The starting design was a 63-residue helical minibinder that lay with its second and third helices against the very short patch repair endonuclease from Hyphomicrobiales.

Target: MRRTPSRDNAFERSVRSLLFARGLRYRVHFSLPGMPRRTCDVAFPKKKIAIFLDGCFWHCCPVHGSLAKTNSDFWSRKFKRNTDRDHETDVHLYSQGWRVLRFWEHEQPYDIADCIVAEVAARTAADS

Starting design: SPEEIDAELRRDFRRIKRRFEAGDESAAEAFSALDYRMSRHEPSRELFRLYDEAYRAMSKLLQ

Binder helix 2 ran from the target's F79 and C60 to the strand spanning R99 to W104, while helix 3 rested along the target's helical face from F79 to Y94. Every structure and binding outcome here was predicted in silico, not measured. Each design was compared with the reference, meaning the best design up to that point.

## Design 1: A28P

In silico, the affinity of A28P fell below that of the starting design. Alanine and proline both leaned on target F79, so the contacts did not explain the drop. Proline lacks a backbone NH and may have strained helix 2.

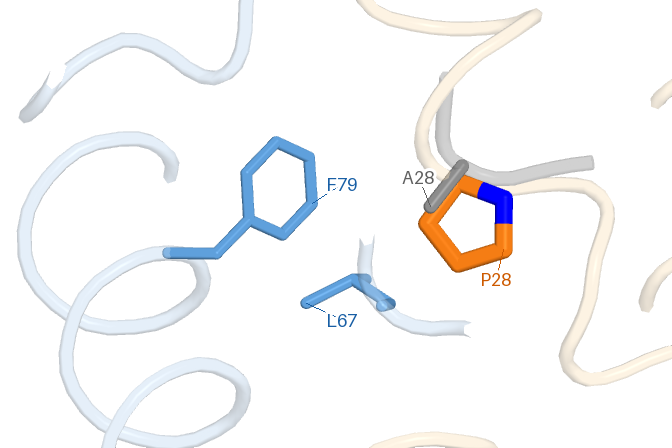
A28P near target L67 and F79, with the old side chain gray, the new one orange and target residues blue. Only one of the repeated predictions is pictured each time, with dashes for its possible hydrogen bonds; some don't hold up in repeat predictions, and the text doesn't count them.

## Design 2: A30D

With A30D, the target was predicted to be held about as tightly as before. Neither residue made a lasting contact from this helix 2 position, so the added charge presumably had nothing to act on. Alanine stayed.

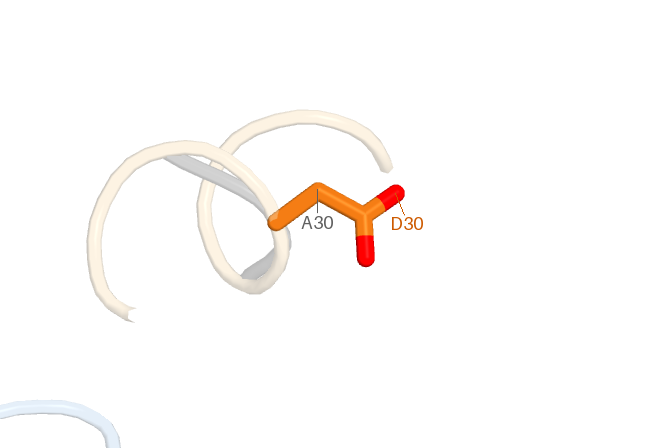
A30D, with no target residue near enough to draw.

## Design 3: E42G

E42G was likely to make binding far poorer. In the loop after helix 2, the glutamate had rested on target R99 and formed a salt bridge with R123, despite the target's nearby E119. The glycine variant could not be placed reliably, so lost contacts and a looser loop were both only possible causes.

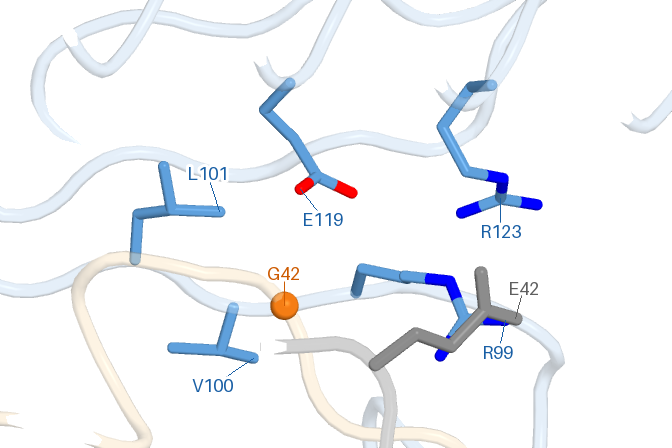
E42G beside target R99, E119 and R123.

## Design 4: D52A

Computed affinity dropped sharply with D52A. The aspartate on helix 3 had hydrogen-bonded to target H87, and without it no convincing binding mode emerged. A methyl group offers a histidine neither charge nor a hydrogen bond, which may account for the loss.

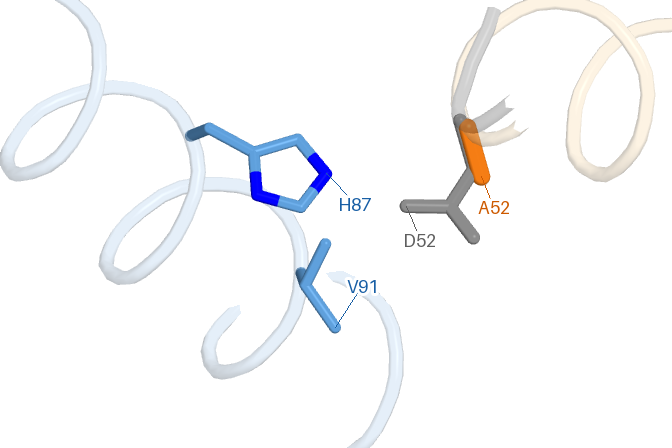
D52A laid onto the earlier design's pose, with target H87 and V91.

## Design 5: E25W

A binder carrying E25W was expected to hold the target much more weakly. E25, on helix 2, had no stable partner on the target, yet the tryptophan left the binder's placement uncertain. The contacts offered no explanation.

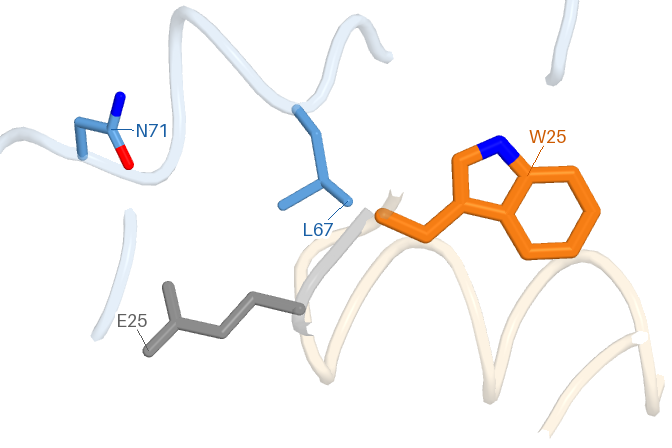
E25W superimposed on the earlier design's pose, near target L67 and N71.

## Design 6: Y36H

Y36H was predicted to bind better, and it became the reference. From helix 2, the histidine did what the tyrosine had done, hydrogen-bonding to target D54 and nestling against D54, R102, F103 and W104. The smaller, more polar ring may have suited this partly charged site, though the unchanged partners left the cause open.

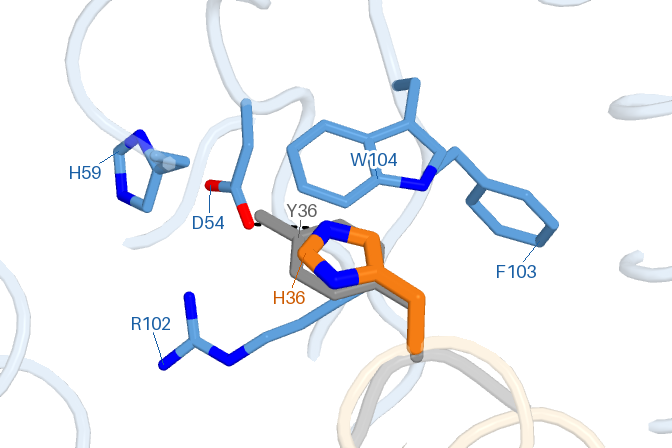
Y36H among target D54, H59, R102, F103 and W104.

## Design 7: D52S

The modelled affinity of D52S declined relative to the new reference. Serine only grazed target H87, and although binder Y51 picked up a hydrogen bond to that histidine, it apparently did not compensate. A short, neutral hydroxyl seemed a poor substitute for the carboxylate.

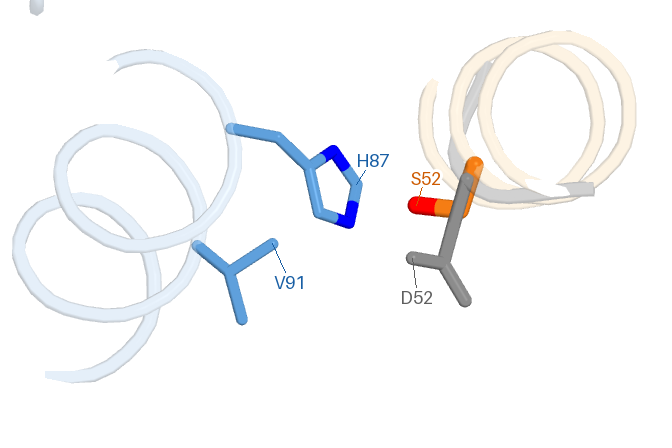
D52S next to target H87 and V91.

## Design 8: S26N

S26N left the predicted grip on the target essentially unchanged and was not kept. Serine had made no consistent contact from helix 2, and the longer asparagine just brushed target K69, probably too lightly to matter.

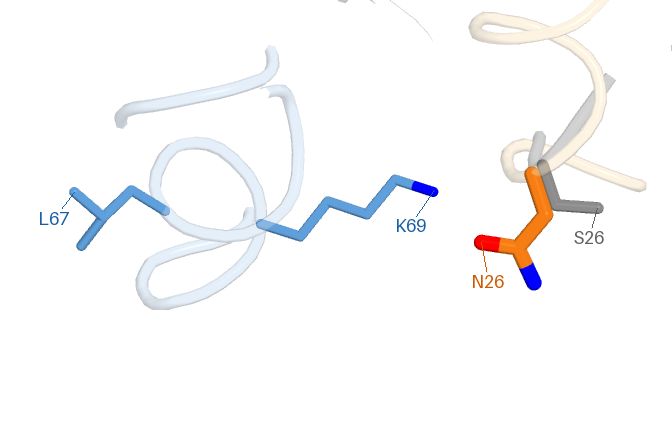
S26N near target L67 and K69.

## Design 9: R45F

With R45F, binding was likely to be comparable. The arginine on helix 3 had no settled contact, and the phenylalanine only skimmed target Y94. An aromatic ring generally needs to bury surface to contribute, and this one seemed to bury little. Arginine was retained.

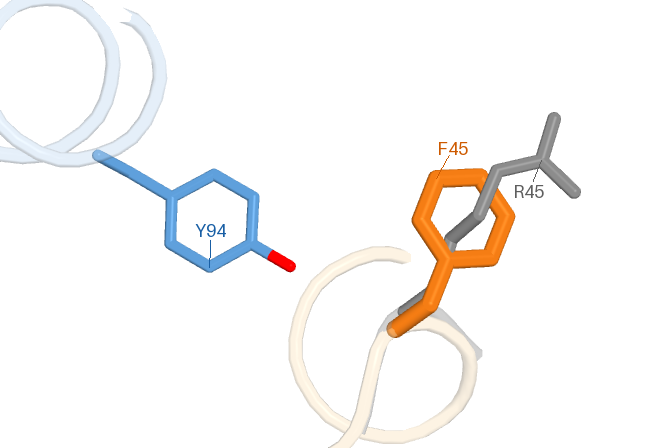
R45F with target Y94.

## Design 10: E29A

In silico, E29A was on par with the reference, which kept its glutamate. That helix 2 side chain had lain against target C60, whereas alanine hardly reached it, suggesting that this packing contributed little.

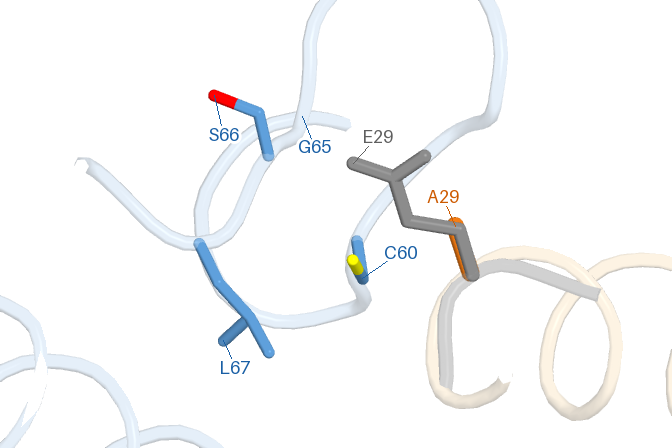
E29A near target C60, G65, S66 and L67.

## Design 11: D35R

With D35R, the target was predicted to be held far more tightly, and the mutation joined Y36H in the reference. The aspartate on helix 2 had sat close to another negative charge, target D90. Arginine removed that pairing and formed a salt bridge with target D86, although it came near the target's positive R102.

Helix 3 also gained contacts: binder F48 and Y51 now packed against D90, and Y51 hydrogen-bonded to it. Relief of repulsion, the salt bridge and the closer packing may all have helped, but this one mutation could not separate them.

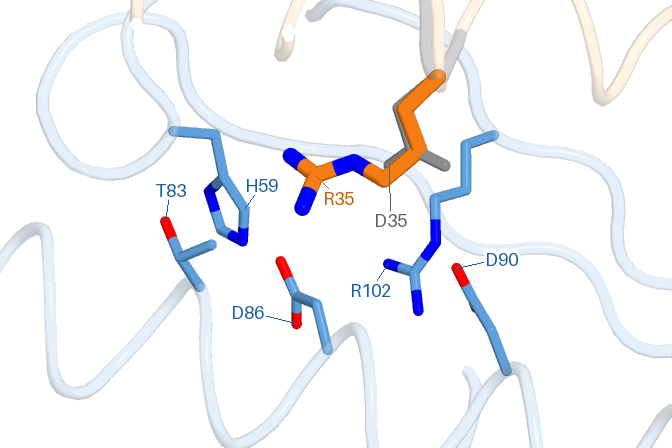
D35R among target H59, T83, D86, D90 and R102.

## Design 12: S32I

S32I was expected to give similar binding and was not carried forward. The serine on helix 2 had hydrogen-bonded to the backbone of target H59 and touched C60 and W104. Isoleucine instead packed against H59, F79 and W104, while binder R35 gained a salt bridge to target D54. The gains and losses apparently cancelled.

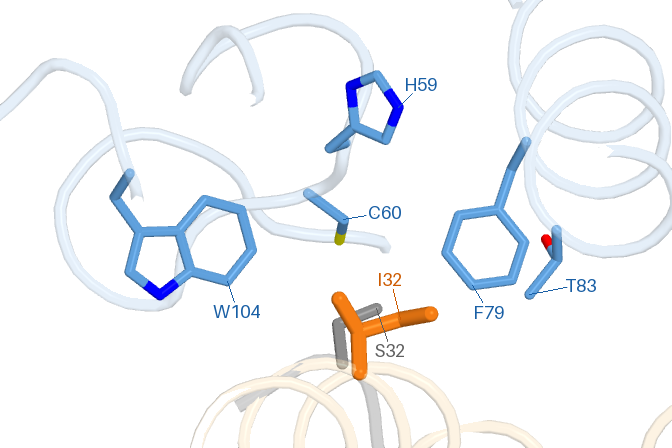
S32I surrounded by target H59, C60, F79 and W104.

## Design 13: P43F

Computed affinity went down with P43F. The loop proline had only glanced off target Y94 and R99. Phenylalanine settled against Y94, but binder F48 lost its contact with target D90. Replacing the rigid proline with a bulky ring may have shifted how helix 3 sat.

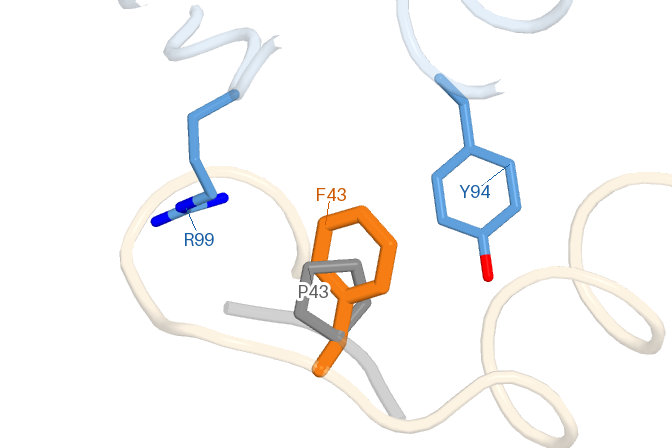
P43F beside target Y94 and R99.

## Design 14: Q63D

The Q63D variant was predicted to hold the target about equally well, so glutamine remained. At the binder's C terminus, both residues made only marginal contact with target K80, and the new negative charge yielded no salt bridge.

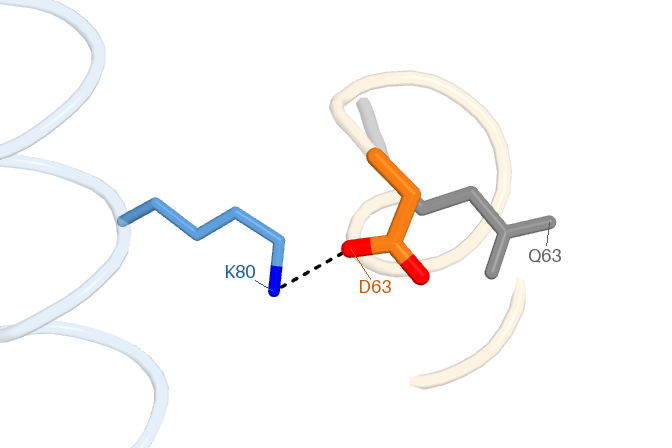
Q63D with target K80.

## Design 15: D52E

Binding was likely to be comparable with D52E, and aspartate stayed. Glutamate traded the hydrogen bond to target H87 for packing against H87 and V91. Since alanine and serine had both fared worse, albeit in earlier references, an acidic side chain able to reach H87 seemed more important than that particular bond.

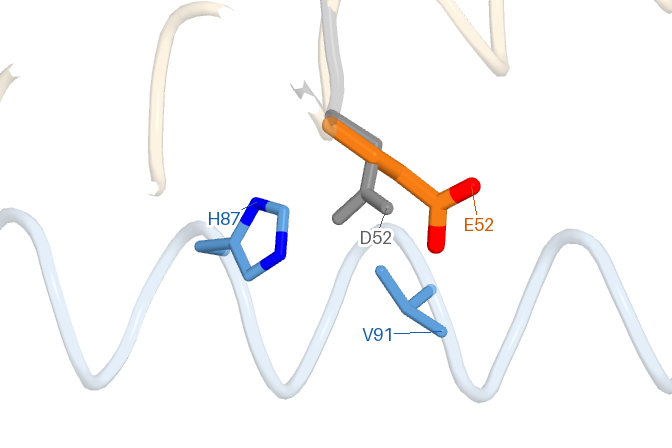
D52E alongside target H87 and V91.

## Design 16: S44I

Modelled affinity declined with S44I. Serine and isoleucine alike scarcely met target Y94, so the contacts gave no reason. Serine often caps the start of a helix, and a branched hydrophobic residue may have been less suitable just before helix 3.

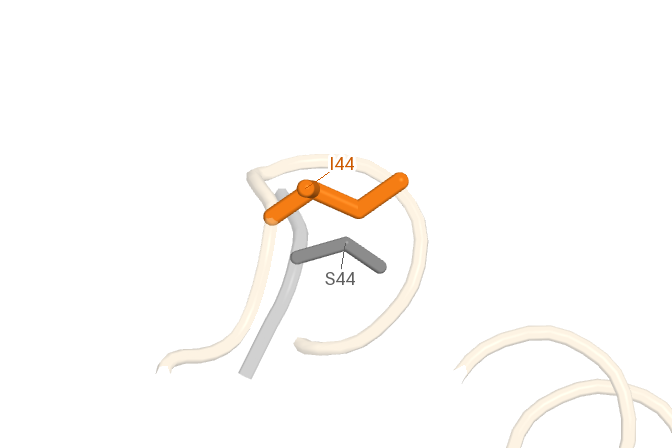
S44I, with no target residue close enough to be shown.

## Design 17: S39Y

S39Y was predicted to loosen the hold on the target greatly. The serine on helix 2 had fitted against target L101 and R102, with backbone-mediated hydrogen bonds to R99 and R102. Tyrosine kept the R99 bond, added packing against V100 and D90, and hydrogen-bonded to D90. However, the R102 bond disappeared, as did the packing of binder F48 and Y51 against D90. The large ring probably displaced better interactions than it made.

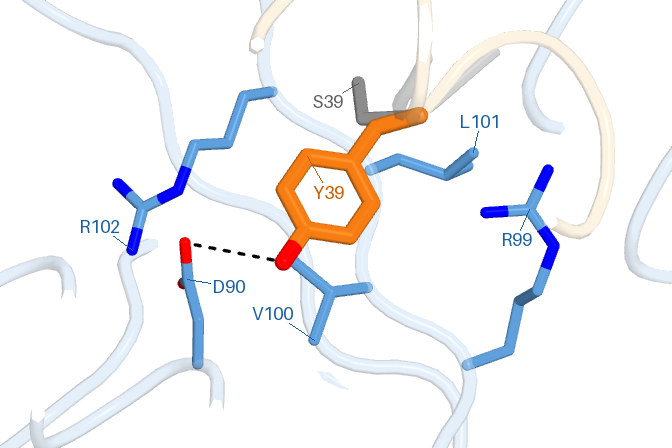
S39Y with target D90 and R99 to R102.

## Design 18: E29L

E29L was expected to bind much like the reference and was not adopted. By now the glutamate hydrogen-bonded to the side chain and backbone of target S66, besides touching C60. Leucine offered nonpolar contact with C60, P62 and L67 instead. Together with E29A, this suggested a tolerant position.

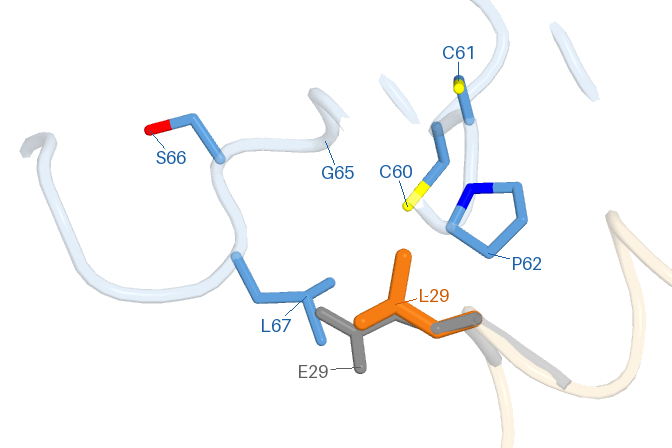
E29L near target C60, P62, S66 and L67.

## The final design and what the target wants

The best design was Y36H/D35R, predicted to bind far better than the start.

Final design: SPEEIDAELRRDFRRIKRRFEAGDESAAEAFSALRHRMSRHEPSRELFRLYDEAYRAMSKLLQ

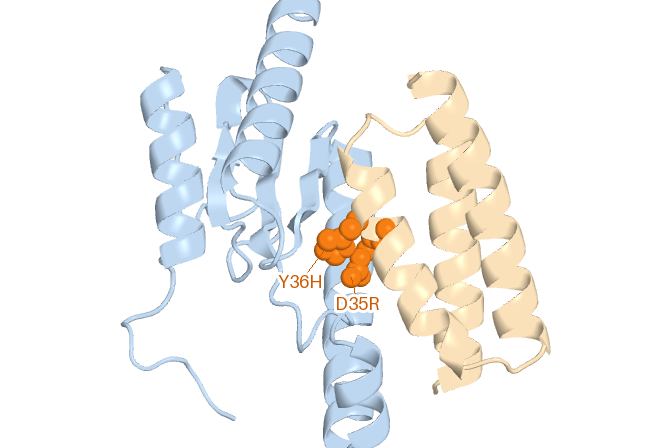
The final complex, with the target pale blue, the binder pale orange and the Y36H/D35R side chains as orange spheres.

On binder helix 2, the predictions favored arginine over aspartate at 35, facing the target's acidic D86 and D90, and a compact polar ring at 36, against target D54 and W104. They preferred a small serine at 39, where the binder met the target's strand. Binder R40, salt-bridged to target E107, was never varied.

On helix 3, they favored an acidic residue at 52 beside target H87. Binder F48, Y51, Y55, M58 and L62 supplied aromatic and hydrophobic packing along the target's helical face. None was mutated, but both designs that cost F48 its contact with target D90 had weaker predicted binding.

The predictions also favored keeping the binder's E42, P43 and S44 loop intact and avoiding proline at 28, tryptophan at 25, a bulky ring at 39 and small neutral residues at 52. Positions 26, 29, 30, 32, 45 and 63 tolerated the substitutions tried but gained nothing from them.